Antibody design against a DUF2190 family protein

The target is a DUF2190 family protein from Moraxellaceae.

Target sequence: MANTTKSAIVAVTMLAMSELIGNRFVSAKGKQATADDPIFGIVPVDAKQGESVAVEILGVGIVESGGAIERGDKVGSDAQGCAVKSETGQFIALSSASGANEPVKVLLR

Starting antibody Fv, with heavy and light chains each numbered sequentially: VH: QVQLQQSGADLVRPGASVKLSCTASGFTDLAIYLHWVKQRPEQGLEWIGRILLENGITKYAPKFQDKATLTADTSSNTAYLQLSSLTSEDTAVYYCGRIHEGMSWGQGTTLTVSS VL: DIVMTQSQKLMSTSVGDRVSITCKASQIVSNDLAWYQQKPGQSPKPLIYLATNRDTGVPDRFTGSGSGTDFTLTINNVQSDDLADYFCLQYKSQPITFGAGTKLELK

Backbone model:
Amino acid sequence: MANTTKSAIVAVTMLAMSELIGNRFVSAKGKQATADDPIFGIVPVDAKQGESVAVEILGVGIVESGGAIERGDKVGSDAQGCAVKSETGQFIALSSASGANEPVKVLLR
Amino acid sequence: QVQLQQSGADLVRPGASVKLSCTASGFTDLAIYLHWVKQRPEQGLEWIGRILLENGITKYAPKFQDKATLTADTSSNTAYLQLSSLTSEDTAVYYCGRIHEGMSWGQGTTLTVSS
Amino acid sequence: DIVMTQSQKLMSTSVGDRVSITCKASQIVSNDLAWYQQKPGQSPKPLIYLATNRDTGVPDRFTGSGSGTDFTLTINNVQSDDLADYFCLQYKSQPITFGAGTKLELK
């Protein structure tokens, strides 16, 4: 039996205002989040500009790391919409990453 | 203990397709990337792409975007690498693996494309 | 693509020696650098992640150092079992890229 821990409870539809890369943060303006952006949620799949995409906004989501993260760290977005440890981050890491390019579970609220 | 078991060696003709498999065991969590790497003696190691086992979302190196297709079967914790329109350039050893702490690569699958 | 350069293709050594293998990235990769060991007919085996951290079971005679673009794997007190190919890889950005490898052989 497959083991899964992803449990996004709520997703909303958003119009992609730019190309969006999946498993990364998206801003409320429909663009890939950058550093210090207010984060709207996680886009789980790639989207082209002009496509409607489901954005996960509540629950446990999976986001690509931009660097090393410890479980329990506060996380926010880097310049590419990846999760990074951030003292001002609004999300809590529920898993660890030993560097960039690793999936990290985050609690979205 | 995490283990990666790859499918056996294969000999195929040019123009065919092949599907290589990689079964992960010992994981309690499918939120992992499983990477595929091609190795040829004179060209070294090349990253093909990776797949998130939990939901099957993929990324590819641009060089392999039209050659490789990555899929996963979450019920069996198995990832697949499909290679299409095979040529002699596809003769290589193919590894699946995780690149980070505590992980190992599978034993490799030798693919030979020969007339 | 970030090019990973291992300028030494072949290094000859003796048991008991100290050997340093270098790896240079064409762009900053921070600490997202790993070292792997590969013997003929075998899959690559992890040694170092995050530039300096030994993976589980790796003897402490293997030491990784460096950050940014310049990285070194040091093998102290070389053993015959350490004669292998050693390569670096960066995982800072996609595509993930590998050094061409450094073969360590016995004099």

All structures and outcomes here are computed predictions about the interface, not measurements.

1. Heavy I32V leaves computed binding about level with the starting design, which remains the parent, the best design so far. In CDR-H1, isoleucine only grazes target P103, and the shorter valine does the same. The deleted carbon appears to contribute little.

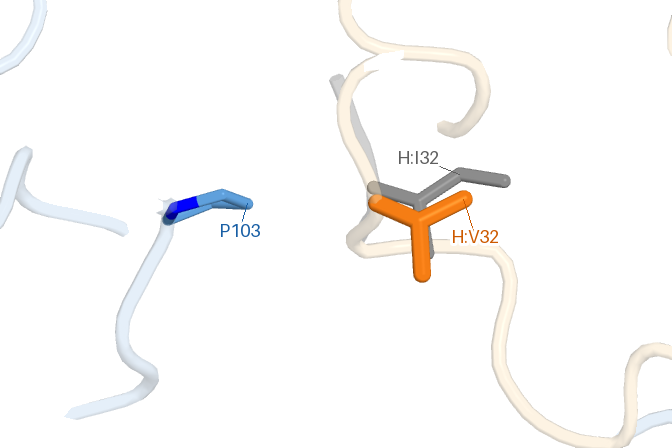
Heavy I32V beside target P103, with the old side chain in gray, the new one in orange and the target in blue. Dashes in these pictures mark polar contacts in a single prediction; some don't hold up in repeat predictions, and the text doesn't count them.

2. With heavy F27I, predicted affinity is essentially unchanged, and the parent stays. Neither side chain at this CDR-H1 position holds a contact with the target. Elsewhere, target E102 trades its salt bridge with heavy R98 for a hydrogen bond with heavy H100, at no apparent net cost.

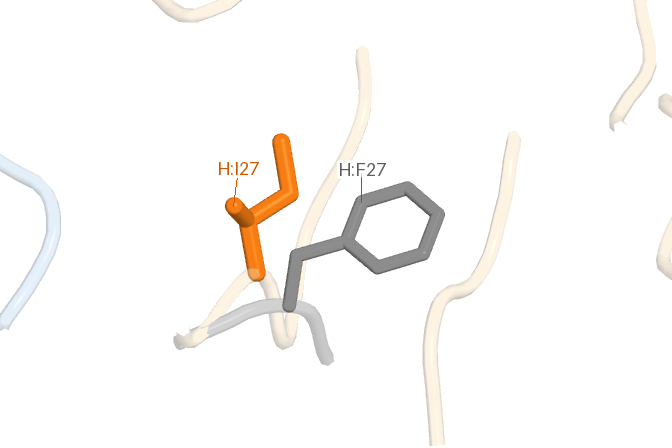
Heavy F27I, with no target residue near enough to be drawn.

3. Heavy H100Y brings computed binding down and is dropped. The CDR-H3 histidine rests against target S98 and E102 and hydrogen-bonds to the backbone of target A100, whereas tyrosine only skims target S96, A97, S98 and E102. Other contacts rearrange: light Q94 replaces heavy Y33 as a hydrogen-bond partner of target E64, and light Y91 loses its bond to the backbone of target S98. The larger ring probably cannot settle against this loop as histidine does.

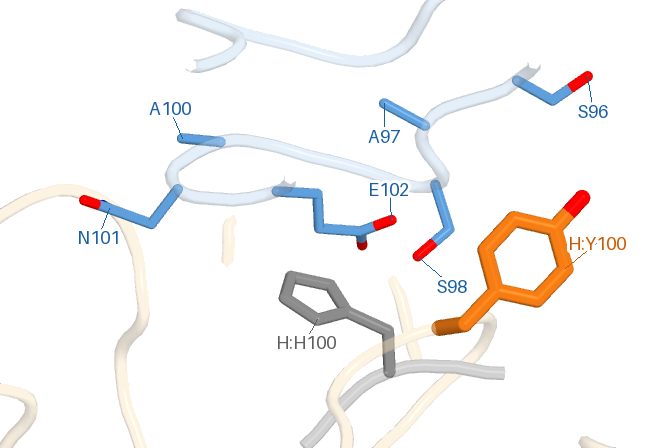
Heavy H100Y with target S96, A97, S98, A100, N101 and E102.

4. Heavy I99L gives higher predicted affinity and becomes the parent. Isoleucine at this CDR-H3 position has no stable contact, while leucine lightly touches target A100, N101 and E102. Heavy H100 and light D32 lose their hydrogen bonds to the backbone of target A100, and target E102 again switches from heavy R98 to heavy H100. That switch brought no gain in trial 2, so shape is the likelier explanation: leucine branches farther from the backbone and may meet the loop more easily.

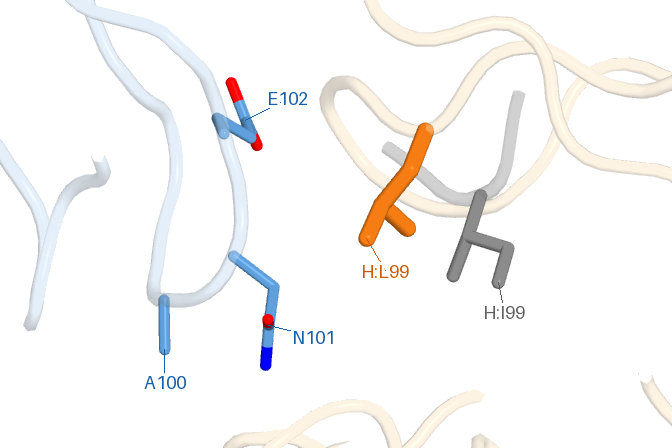
Heavy I99L beside target A100, N101 and E102.

5. Heavy Y33H and heavy K59N together send computed binding sharply down, and neither is kept. In CDR-H1, tyrosine hydrogen-bonds to target E64 and lies against target N101, E102 and P103. Histidine still meets E102 and P103 and bonds to the N101 backbone, but loses E64. In CDR-H2, asparagine gives up the lysine's faint contact with target I21. Position 33 has more at stake and is the likelier cause, although the trial does not separate the swaps.

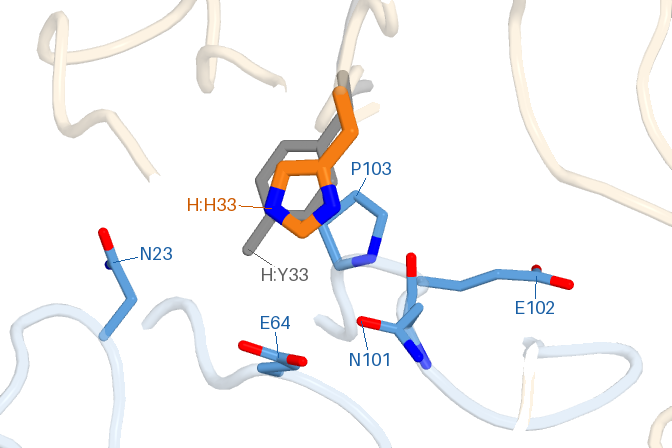
Heavy Y33H among target N23, E64, N101, E102 and P103.

6. Predicted affinity is much lower with heavy L52R, so the parent stands. This CDR-H2 leucine sits against target I62 and P103, a nonpolar patch that suits it. The arginine variant cannot be placed reliably on the target, leaving no new contacts to read. A long, charged side chain is plausibly hard to accommodate there.

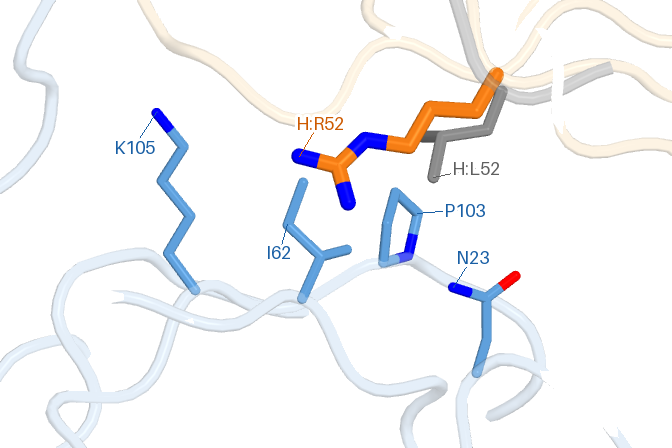
Heavy L52R, with the variant overlaid on the parent's pose, near target N23, I62, P103 and K105.

7. Heavy I32L makes no real difference to computed binding and is not carried forward. Leucine brushes target P103 just as isoleucine does. Hydrogen bonds appear from light D32 and K92 to the backbones of target A100 and G66, respectively, and from light Q94 to target E64, without a net benefit. Together with trial 1, this suggests that heavy position 32 accepts similar aliphatic residues interchangeably.

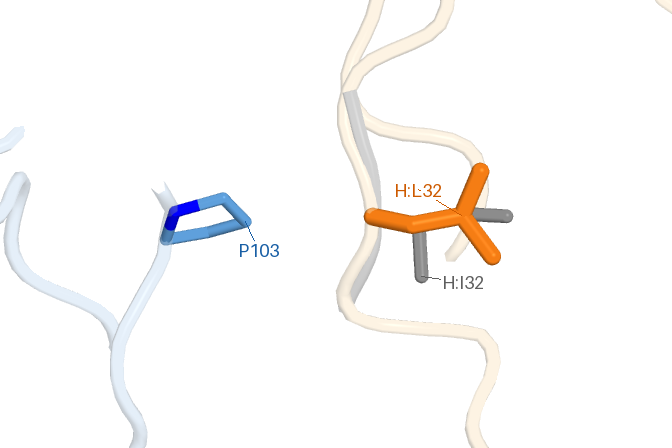
Heavy I32L next to target P103.

8. Heavy Y33D drives computed binding far down and is discarded. In place of tyrosine's hydrogen bond to target E64 and its broad contact with target N101, E102 and P103, there is no dependable model of the complex. Aspartate removes the ring and would put a negative charge near the target's glutamates E64 and E102. Either change could account for the loss.

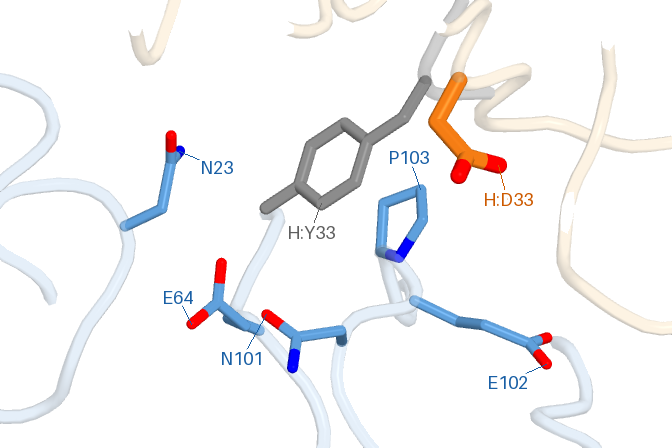
Heavy Y33D, with the variant overlaid on the parent's pose, among target N23, E64, N101, E102 and P103.

9. Heavy R50S lowers predicted affinity, and the arginine stays. From CDR-H2 it forms a salt bridge with target E64, while the short, neutral serine makes no lasting contact. Heavy Y33 also lets go of target E64 and N101 and hydrogen-bonds to target N23 instead. New bonds to the backbones of target G22 and A100 do not make up the difference, which suggests that E64 favors a positively charged partner.

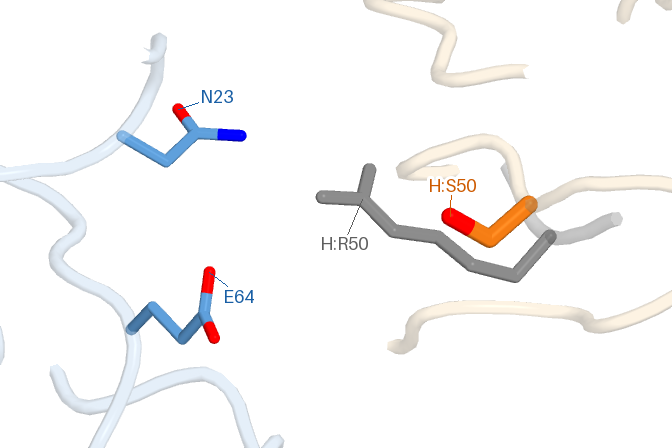
Heavy R50S with target N23 and E64.

10. When heavy A31R is paired with light S93L, computed binding goes down steeply, and both are dropped. The small CDR-H1 alanine fits against target I62 and K105, and the CDR-L3 serine just reaches target N101. The variant yields no trustworthy binding geometry. Arginine may crowd the site and repel target K105, but the leucine could also be responsible.

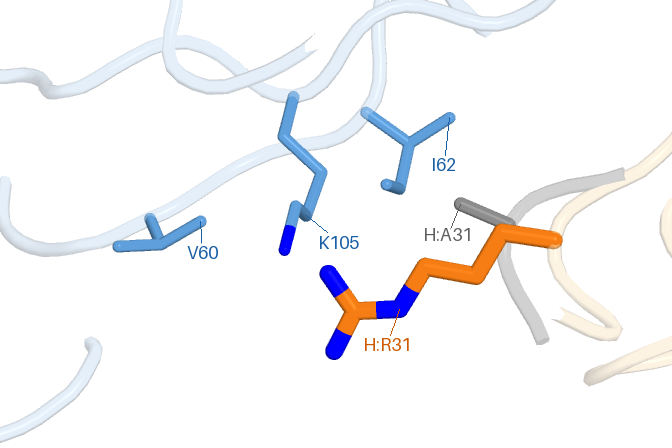
Heavy A31R near target V60, I62 and K105.

11. Heavy D29I with heavy L99I gives much lower predicted affinity, leaving the parent in place. The CDR-H1 aspartate lies against target K105 and forms a salt bridge with it; isoleucine cannot pair with that charge and only grazes target N3, T4 and K105. The other swap reverses trial 4, removing the slight contacts with target A100, N101 and E102. Heavy H100 also shifts its hydrogen bond from target E102 to the A100 backbone. Trial 4 suggests that the reversal explains some of the fall, and the lost salt bridge may add to it.

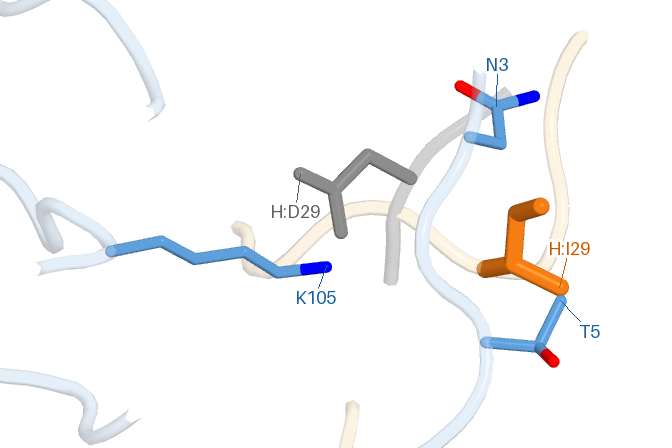
Heavy D29I beside target N3, T5 and K105.

12. Computed binding holds about steady with heavy H100N, and the parent keeps its histidine. Asparagine preserves both the close contact and the hydrogen bond with target E102, and adds a bond to the backbone of target A100. Light D32 and K92 gain bonds to the target backbone too, yet these additions bring no clear advantage. Compared with tyrosine in trial 3, a compact polar side chain seems to suit this position.

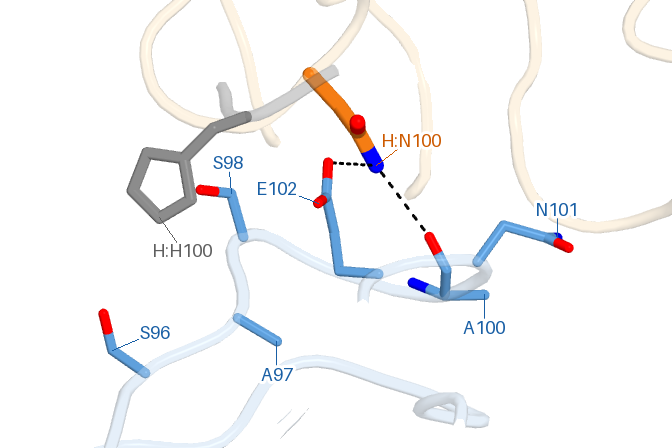
Heavy H100N with target S96, A97, S98, A100, N101 and E102.

13. With heavy Y33F and heavy I57H, computed binding goes up, and both enter the parent. Phenylalanine lacks the hydroxyl to bond with target E64, but its ring lies against target E64, N101, E102 and P103. In CDR-H2, isoleucine's contacts with target P44 and V45 give way to a histidine that rests on target G22 and hydrogen-bonds to target D46. Heavy K59 gains a salt bridge with target E64, perhaps compensating for the missing hydroxyl, while heavy L52 loses touch with target P103. Neither swap can be credited alone, but the tyrosine's hydrogen bond appears dispensable in this setting.

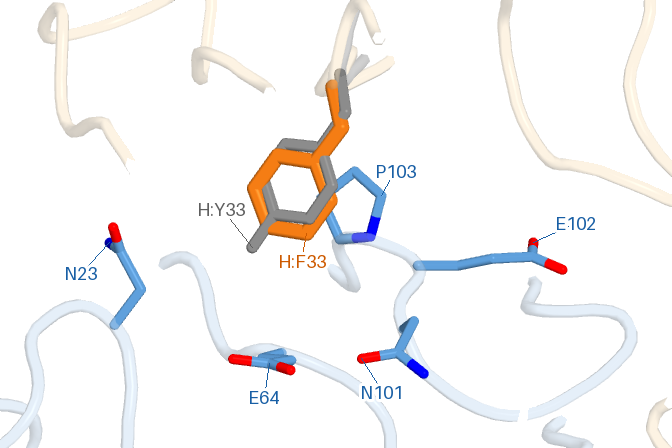
Heavy Y33F among target N23, E64, N101, E102 and P103.

14. Heavy L52K and heavy K59D make predicted affinity far lower, and both are rejected. The parent's leucine touches target I62, and its lysine pairs with target E64 despite lying near the positive target R24. Neither replacement holds a contact. The antibody shifts on the target, and heavy A31, F33 and E54 come away from target P103, N101 and I62, respectively. Adding charge at a nonpolar patch and reversing the charge that faces E64 are both plausible causes.

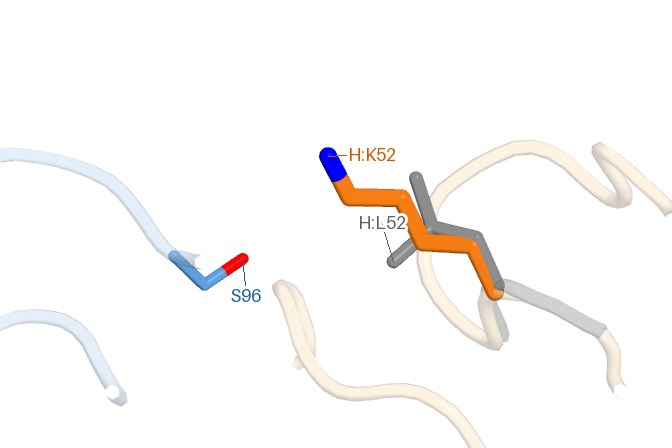
Heavy L52K, with the parent overlaid on the variant's pose, near target S96.

15. Predicted affinity is higher with light I96F, which is carried forward. Isoleucine at this CDR-L3 position makes no consistent contact, whereas phenylalanine settles against target N101, taking over that close contact from light Q94. The larger, flat side chain probably spans a gap that isoleucine leaves open.

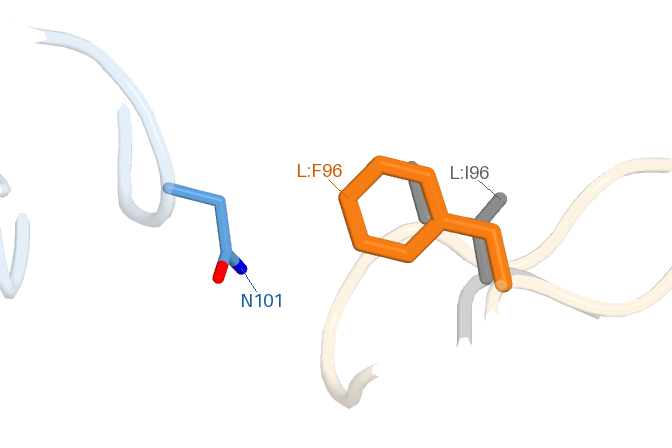
Light I96F beside target N101.

16. Heavy L52F takes computed binding a long way down, so leucine is retained. Phenylalanine keeps the contact with target I62 and also reaches target N23, and heavy D29 regains a salt bridge with target K105. However, heavy A31 loses target I62 and P103, and heavy E54 loses I62 as well. The ring may be wedging its neighbors away. Alongside the arginine and lysine variants, this suggests a site with little tolerance for anything longer or bulkier than leucine, even when nonpolar.

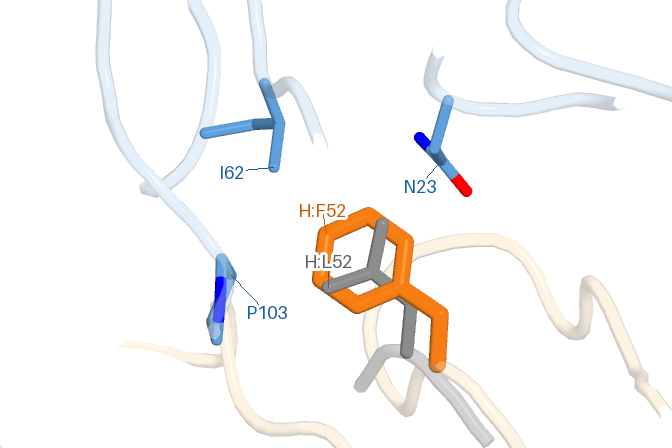
Heavy L52F with target N23, I62 and P103.

The best design overall comes from trial 15. It carries heavy Y33F, I57H and I99L with light I96F, and its predicted affinity is much higher than that of the starting design, with a confidently modelled interface.

Final sequences: VH: QVQLQQSGADLVRPGASVKLSCTASGFTDLAIFLHWVKQRPEQGLEWIGRILLENGHTKYAPKFQDKATLTADTSSNTAYLQLSSLTSEDTAVYYCGRLHEGMSWGQGTTLTVSS VL: DIVMTQSQKLMSTSVGDRVSITCKASQIVSNDLAWYQQKPGQSPKPLIYLATNRDTGVPDRFTGSGSGTDFTLTINNVQSDDLADYFCLQYKSQPFTFGAGTKLELK

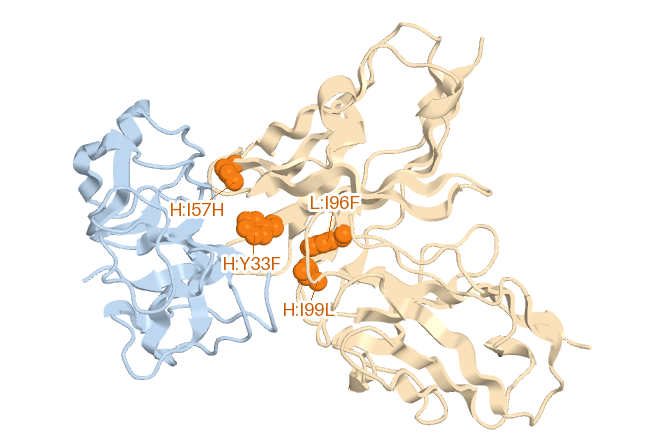
The whole final complex, with the target in pale blue, the antibody in pale orange and the side chains that differ from the start as orange spheres.

Against this target, the predictions favor close coverage of target N101, E102 and P103, using an aromatic ring at heavy 33, leucine at heavy 99 and phenylalanine at light 96. Phenylalanine at heavy 33 is supported only together with histidine at heavy 57, which meets target G22 and D46. Hydrogen bonds surround this core: light Q94 and the backbones of light Y91 and K92 engage target N101, and the backbone of heavy E101 engages target S98. At heavy 100, histidine and asparagine serve about equally as partners for target E102.

Around target I62, the predictions favor modest nonpolar side chains, with leucine at heavy 52 and, less certainly, alanine at heavy 31. They also favor a positive charge facing target E64, supplied by heavy R50 at the start and heavy K59 in the final design. Heavy 27 and 32 tolerate the nonpolar swaps tried.

The predictions disfavor extra bulk or charge at heavy 52, aspartate at heavy 33, tyrosine at heavy 100 and serine at heavy 50. Histidine at heavy 33, arginine at heavy 31, leucine at light 93 and replacement of heavy D29 or K59 also warrant caution, although each appears only in a paired trial. Added hydrogen bonds do not by themselves signal higher predicted affinity, so any new contact should be weighed against those its neighbors lose.